The target was plasmid stabilization system protein ParE from Prosthecobacter, with the sequence: MGAQVLILPLALADLEEAAEFYDEQEPGLGIEVYAFLKQCLLSLRQTAGLHRQKRGIYRYVVLGRFPYYSVYYRLEAGIALIAAVIDNRRDPQFNEDLLKSRF

The starting design was a 73-residue minibinder: GSSEEKEEDVIEIVEDILMAALNSDGDELKFVIKLLVKYIKKHPNIKDKLISIVKPFLKNNPELLEEFEKELQ

Predicted starting complex, target first:
């Protein structure tokens, strides 16, 4: 009996953007990235609340095949509300501004 | 992937992502189908089998099914 996972619209758009980025590099790779990241997001059903957090915003640093992303979420009433999937390789100021807009 | 992807590994990826997309809204399914077209083209030796796996998932979305078939000819 873990958490429910809700992927908010802008976080889903982040996944789509990641998939498109990899498809531009190698057609057909986008679905693999998408499936991998979606599975990571859904894994929060078991792991929500176990990550480092600041002011109620949790950061899950993704490991494994595409270890370039962080998942930012709130945990409220047993629901992990996923607000952003951030590419850690992007400019730090860009990522900071994006996160401010989401929370 | 591995150096040579096995047919069952490719099928599992396609089935898993389709099942996940069906439990979401219709916009995600449309996006996933766009990605799958490129993936299926990457595996021409089992293209017909992959198409047969995908089509039942689209039976309630005839416009998307038509687009899918058009893209794969």
């Amino acid at each position: 009996m873990g958490a429910q996972v809700l992927i908010l619209p802008l976080a889903l758009a982040d996944l789509e953007e990641a998939a498109e980025f990899y498809d531009e590099q190698e057609p057909g790779l986008g679905i693999e990235v998408y499936a991998f990241l979606k599975q990571c997001l859904l894994s929060l059903r078991q792991t929500a609340g176990l990550h480092r957090q600041k002011r109620g915003i949790y950061r899950y640093v993704v490991l494994g095949r595409f270890p370039y992303y962080s998942v930012y979420y709130r945990l409220e009433a047993g629901i992990a509300l996923i607000a952003a999937v951030i590419d850690n390789r992007r400019d730090p100021q860009f990522n900071e501004d994006l996160l401010k807009s989401r929370f | 992937g591995s150096s040579e992807e096995k047919e069952e590994d490719v099928i599992e990826i396609v089935e898993d992502i389709l099942m996940a997309a069906l439990n979401s809204d219709g916009d995600e399914l449309k996006f996933v189908i766009k990605l799958l077209v490129k993936y299926i083209k990457k595996h021409p030796n089992i293209k017909d089998k992959l198409i047969s796996i995908v089509k039942p998932f689209l039976k309630n979305n005839p416009e998307l099914l038509e687009e899918f078939e058009k893209e794969l000819q």

Every structure and effect reported here was computed as a prediction, not measured.

The L35F variant was set against the starting design, which served as the first working design, and its predicted binding was far inferior. Binder Leu35, in helix 2, had packed against target Ala19, Gly30, Ile31 and Tyr34. With phenylalanine there, the binder could not be placed reliably on the target. The site probably suited the shape of leucine too closely to accept a larger, rigid ring.

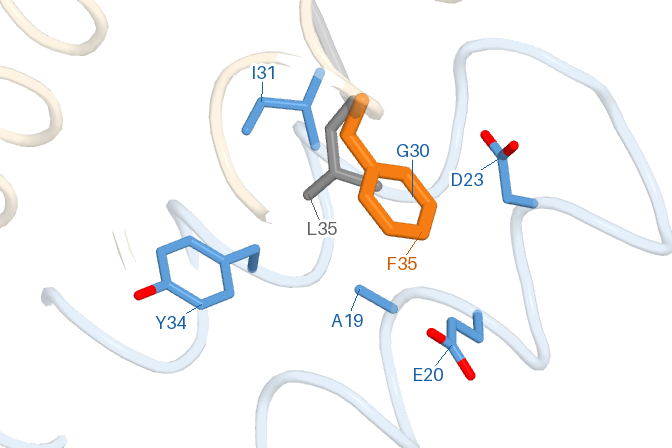
The L35F change, with the old side chain in gray, the new one in orange, and target Ala19, Gly30, Ile31 and Tyr34 in blue. In every panel, a dashed line is a polar contact in that particular model; the text goes by what most predictions agree on, which may be fewer bonds.

The Y39K change was flagged as likely to bind far more loosely than the working design in the prediction. Binder Tyr39, a turn along from Leu35, had rested on target Ile31 and Glu32. Lysine could in principle pair with that glutamate, but no dependable complex emerged, suggesting that charge was a poor substitute for the ring's packing surface.

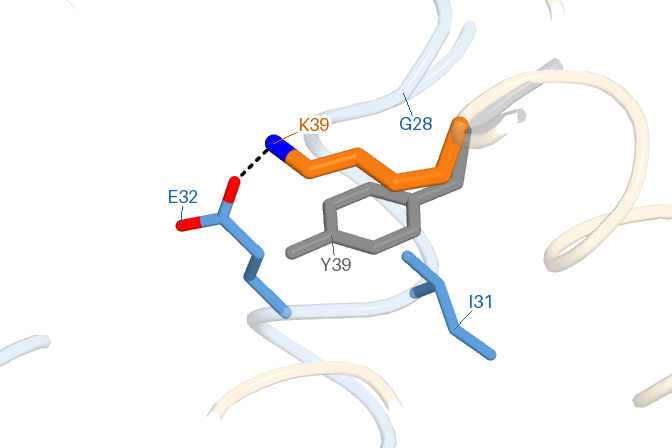
The Y39K change beside target Gly28, Ile31 and Glu32.

The binder carrying Y39M was predicted to underperform the working design by a wide margin. Methionine offered a hydrophobic side chain to target Ile31, yet the binding arrangement became uncertain. Hydrophobicity alone apparently could not replace the flat, rigid shape of tyrosine.

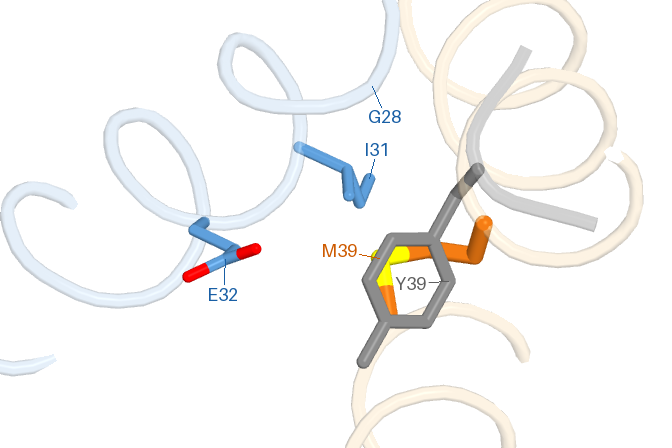
The Y39M variant laid onto the earlier design's pose, with target Gly28, Ile31 and Glu32.

Given G1S and Y39K together, the model expected diminished binding. Binder position 1, in a loop, made no lasting target contact as glycine or serine. Binder Lys39 packed against target Gly28 and Ile31 and formed a salt bridge with Glu32, while binder Ile13 reached target Glu32 and binder Ala20 met target Lys38. However, binder Leu35 lost target Ala19 and Tyr34, and binder Leu36 lost target Ile31, which probably outweighed the gains. The contacts did not explain why the penalty was milder than with Y39K alone.

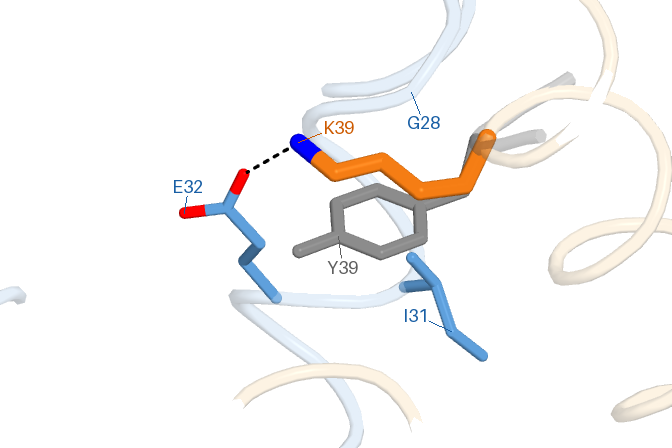
The Y39K change in the double variant, with target Gly28, Ile31 and Glu32.

When the binder carried E28I and K38Y, its predicted affinity fell steeply. In helix 2, binder Glu28 had packed against target Leu12 and Tyr34, hydrogen-bonded to that tyrosine and formed a salt bridge with target Lys38. The binder's own Lys38 had paired with target Asp23. Each change removed a complementary charge, and the variant had no reliable placement, but neither change could be blamed individually.

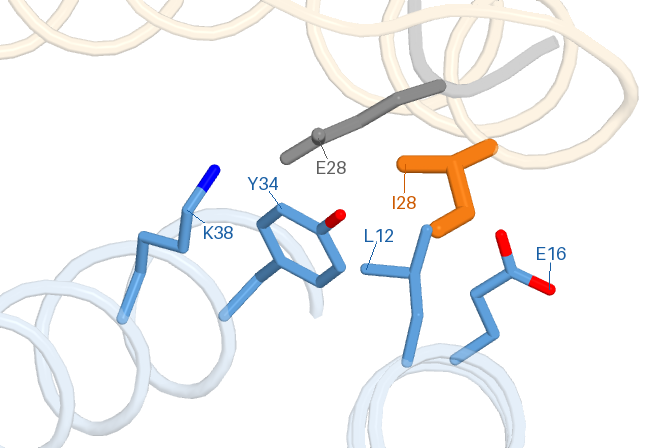
The E28I change laid onto the earlier design's pose, with target Leu12, Glu16, Tyr34 and Lys38.

The pair I17V and F31I seemed to help predicted binding. In helix 1, binder Val17 kept isoleucine's contacts with target Ile31 and Tyr34 but not Ala35. In helix 2, binder Phe31 had covered target Glu16, Ala19, Glu20 and Tyr34, whereas isoleucine lay against Leu12, Glu16 and Tyr34. Binder Lys34 also gained a salt bridge to target Glu16. Removing the ring may have made room for that pairing, although the changes were not separated. Both were carried into the working design.

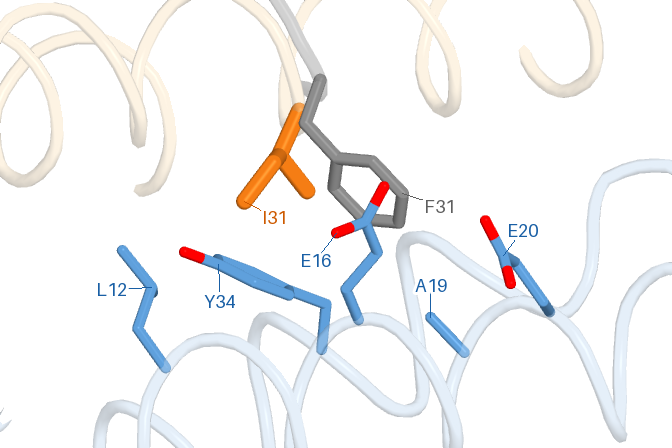
The F31I change among target Leu12, Glu16, Ala19, Glu20 and Tyr34.

Set against this new working design, the E28Q variant was far inferior in predicted binding and yielded no trustworthy complex. Glutamine preserves the size of glutamate and can still form hydrogen bonds, but it is neutral. The result therefore pointed to the salt bridge between binder Glu28 and target Lys38 as an important anchor.

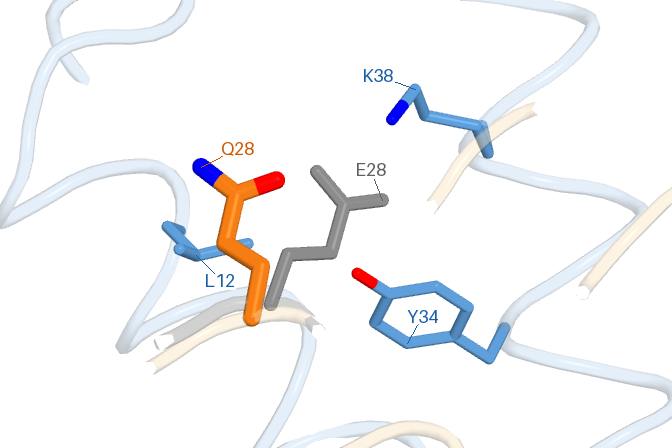
The E28Q variant laid onto the earlier design's pose, with target Leu12, Tyr34 and Lys38.

The prediction flagged Y39L as probably much looser than the working design. With leucine in place of the ring that had lain across target Ile31 and Glu32, the binder's position was unresolved. Like methionine, this aliphatic side chain seemed unable to reproduce tyrosine's fit.

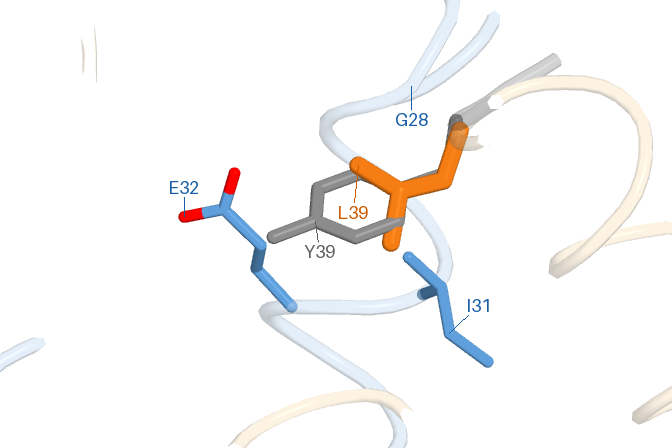
The Y39L change beside target Gly28, Ile31 and Glu32.

The binder carrying L35M fell far short of the working design in modelled binding. Binder Met35 still touched target Ile31 and Tyr34 but lost leucine's contact with Ala19, and binder Ile31 came away from target Tyr34. Together with L35F, this suggested that the site depended on leucine's branched shape, which neither a ring nor a flexible chain supplied.

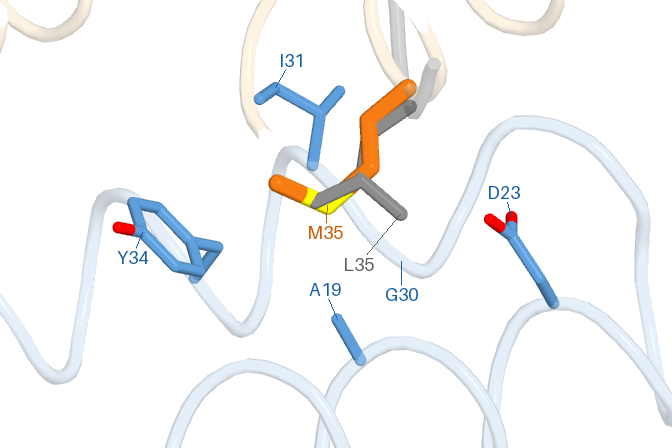
The L35M change among target Ala19, Asp23, Gly30, Ile31 and Tyr34.

Given I13V and V32Y, the model expected greatly diminished binding. Binder Ile13, in helix 1, had made no consistent contact, while binder Val32, in helix 2, had rested against target Tyr34. The variant could not be positioned with confidence. Crowding by the much larger tyrosine was a plausible cause, though a contribution from I13V could not be excluded.

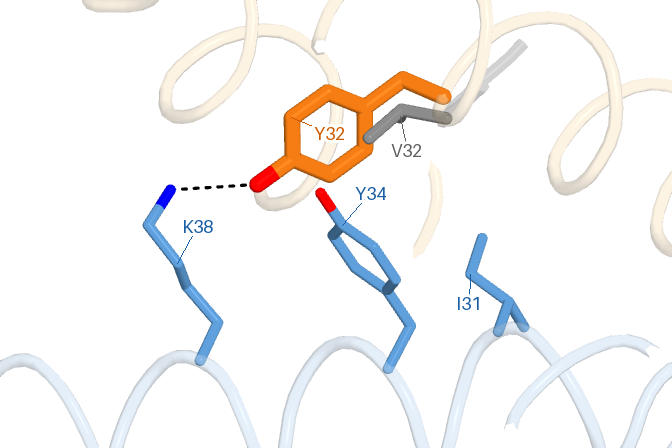
The V32Y change near target Ile31, Tyr34 and Lys38.

With K34Y and Y39L in the binder, computed affinity dropped sharply, and no convincing complex formed. Binder Lys34, in helix 2, had made salt bridges with target Glu16 and Glu20, which a neutral tyrosine could not retain. Because Y39L alone had already been very damaging, this variant did not reveal how much those bridges mattered.

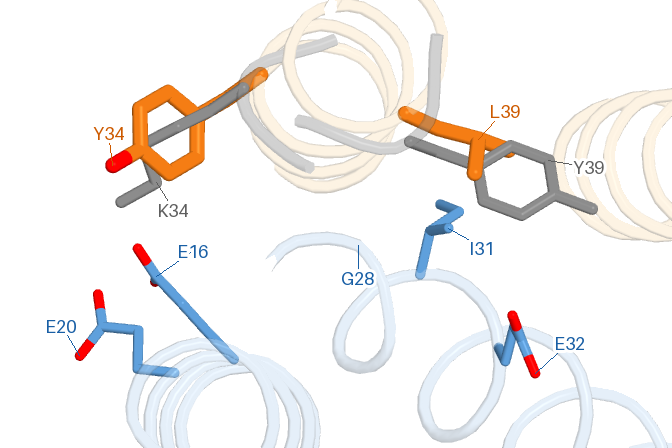
The Y39L and K34Y changes with target Glu16, Glu20, Gly28, Ile31 and Glu32.

The pair I13M and L36E seemed to hurt predicted binding badly. Binder Met13 gained a contact with target Glu32, and binder Glu36, in helix 2, lay against target Ile31 as leucine had. Binder Lys34 lost its salt bridge to target Glu20. Pressing a carboxylate against a hydrophobic side chain is usually costly, so L36E was the likelier cause, although it was not tried alone.

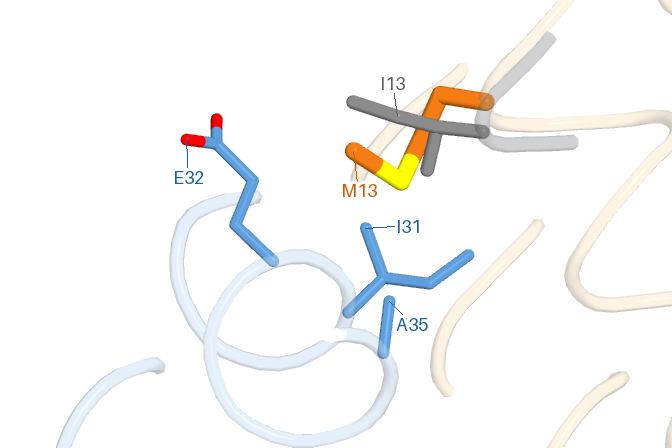
The I13M change near target Ile31, Glu32 and Ala35.

The L72M variant was compared with the working design, and its predicted binding was essentially indistinguishable. Binder position 72, in helix 4, had no persistent target contact with either side chain, which probably explained the tolerance. The change was not kept.

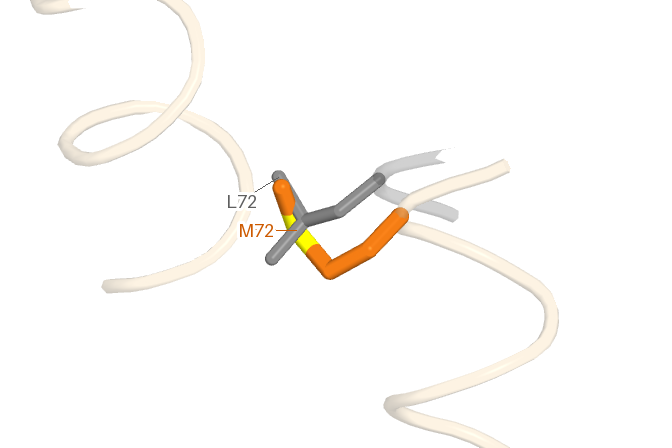
The L72M change, with no target residue close enough to be drawn.

The K42Y change was flagged as probably on a par with the working design in predicted binding. Binder Lys42, in helix 2, had formed salt bridges with target Glu26 and Glu32 and touched Gly28. Tyrosine instead leaned on Pro27 in the target's loop, while binder Val17 lost target Ile31 and binder Tyr39 lost target Glu32. The new packing may have offset these losses, or the bridges may have contributed little. Lysine was retained.

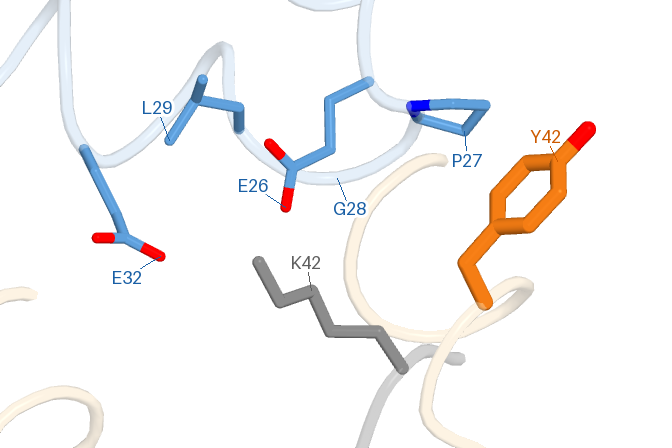
The K42Y change beside target Glu26, Pro27, Gly28, Leu29 and Glu32.

The binder carrying K42R roughly matched the working design in modelled binding. Arginine kept the salt bridge to target Glu26 but not Glu32, packed along Glu26, Pro27 and Gly28, and hydrogen-bonded to the Pro27 backbone. Fuller contact with this loop thus brought no evident gain, and the change was set aside.

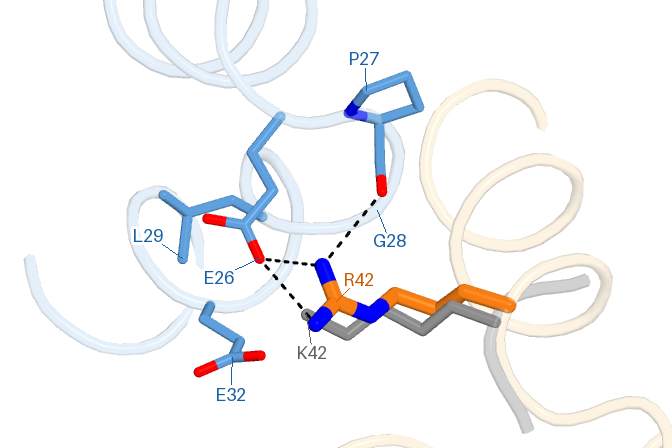
The K42R change beside target Glu26, Pro27, Gly28, Leu29 and Glu32.

Given I13L, the model expected improved binding. Binder Ile13 had not engaged the target steadily, but leucine packed against target Ile31, Glu32 and Ala35. Leucine branches farther from the backbone and favors helices more than isoleucine does, and either property may have helped helix 1 meet this surface. The change joined the working design.

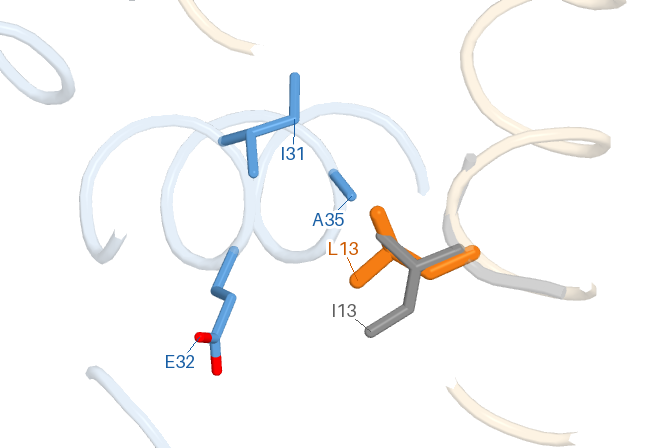
The I13L change near target Ile31, Glu32 and Ala35.

When the binder carried A20W and Y39W, its predicted affinity fell a long way. In helix 1, binder Ala20 had only grazed target Lys38, whereas tryptophan spread over target Ala35, Lys38, Gln39 and Leu42. Binder Trp39 kept target Ile31 but exchanged Glu32 for Gly28. Binder Val17 gained target Ala35, and binder Leu13 lost target Glu32. Either bulky ring may have disturbed the fit, since the added contact gave no net benefit.

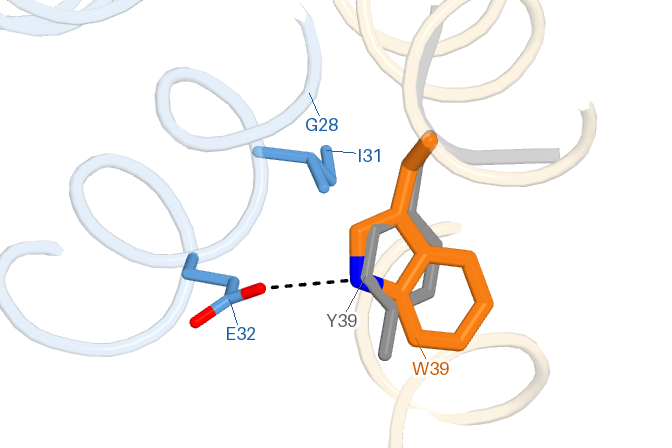
The Y39W change beside target Gly28, Ile31 and Glu32.

The pair A20E and K42V appeared to strengthen predicted binding. Binder Glu20 only brushed target Lys38, Gln39 and Leu42, while binder Val42 gave up lysine's salt bridges and sat against target Pro27 and Gly28. Binder Leu13 lost target Ile31 and Glu32, and binder Glu28 lost its hydrogen bond to target Tyr34. Attraction toward target Lys38 or compact packing on the loop may have helped, but the contacts did not clearly explain the gain. Both changes were kept.

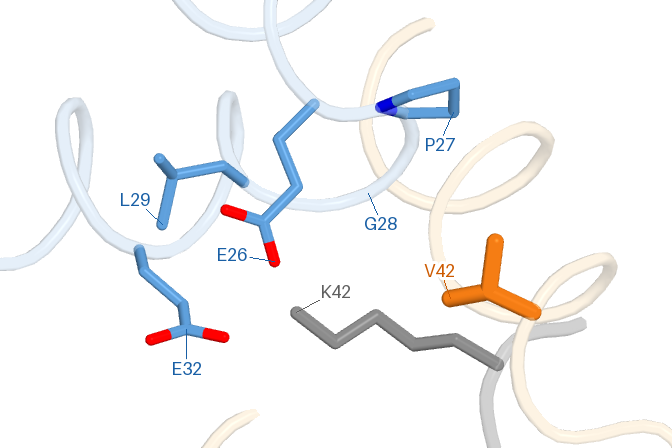
The K42V change beside target Glu26, Pro27, Gly28, Leu29 and Glu32.

The best design overall thus combined I13L, I17V, A20E, F31I and K42V. It had a confidently modelled interface and was predicted to bind far better than the starting design.

Its sequence was: GSSEEKEEDVIELVEDVLMEALNSDGDELKIVIKLLVKYIKVHPNIKDKLISIVKPFLKNNPELLEEFEKELQ

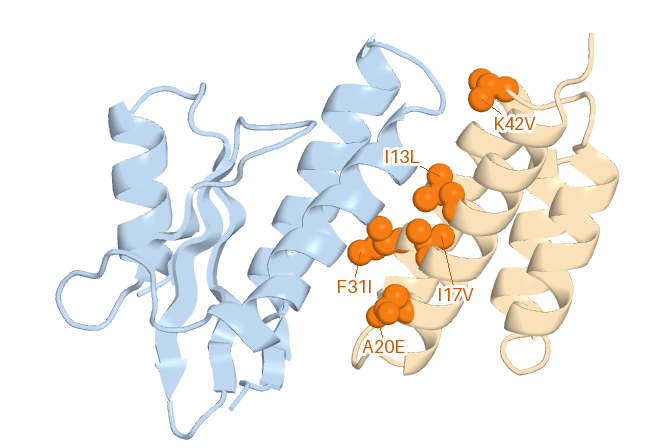
The final complex, with the target in pale blue, the binder in pale orange, and side chains that differ from the start as orange spheres.

The predictions favored a binder whose helix 2 fitted closely over target Ile31 and Tyr34. Binder position 35 called for leucine and position 39 for tyrosine, supported by aliphatic side chains at 17, 31, 32 and 36. Beside this patch, binder position 28 needed a negative charge facing target Lys38. Binder Lys34 complemented target Glu16 and Glu20, though its contribution was never isolated. Leucine was preferred to isoleucine at binder position 13, even though its new contacts did not last. Position 42 did not require a charge, and valine there was favored in combination with glutamate at binder position 20.

The changes to avoid were replacing binder Leu35 or Tyr39, even with other hydrophobic residues, and neutralizing binder Glu28. On the weaker evidence of paired changes, the predictions also disfavored a large ring at binder position 32, an acid at 36, and tryptophans at 20 and 39 together.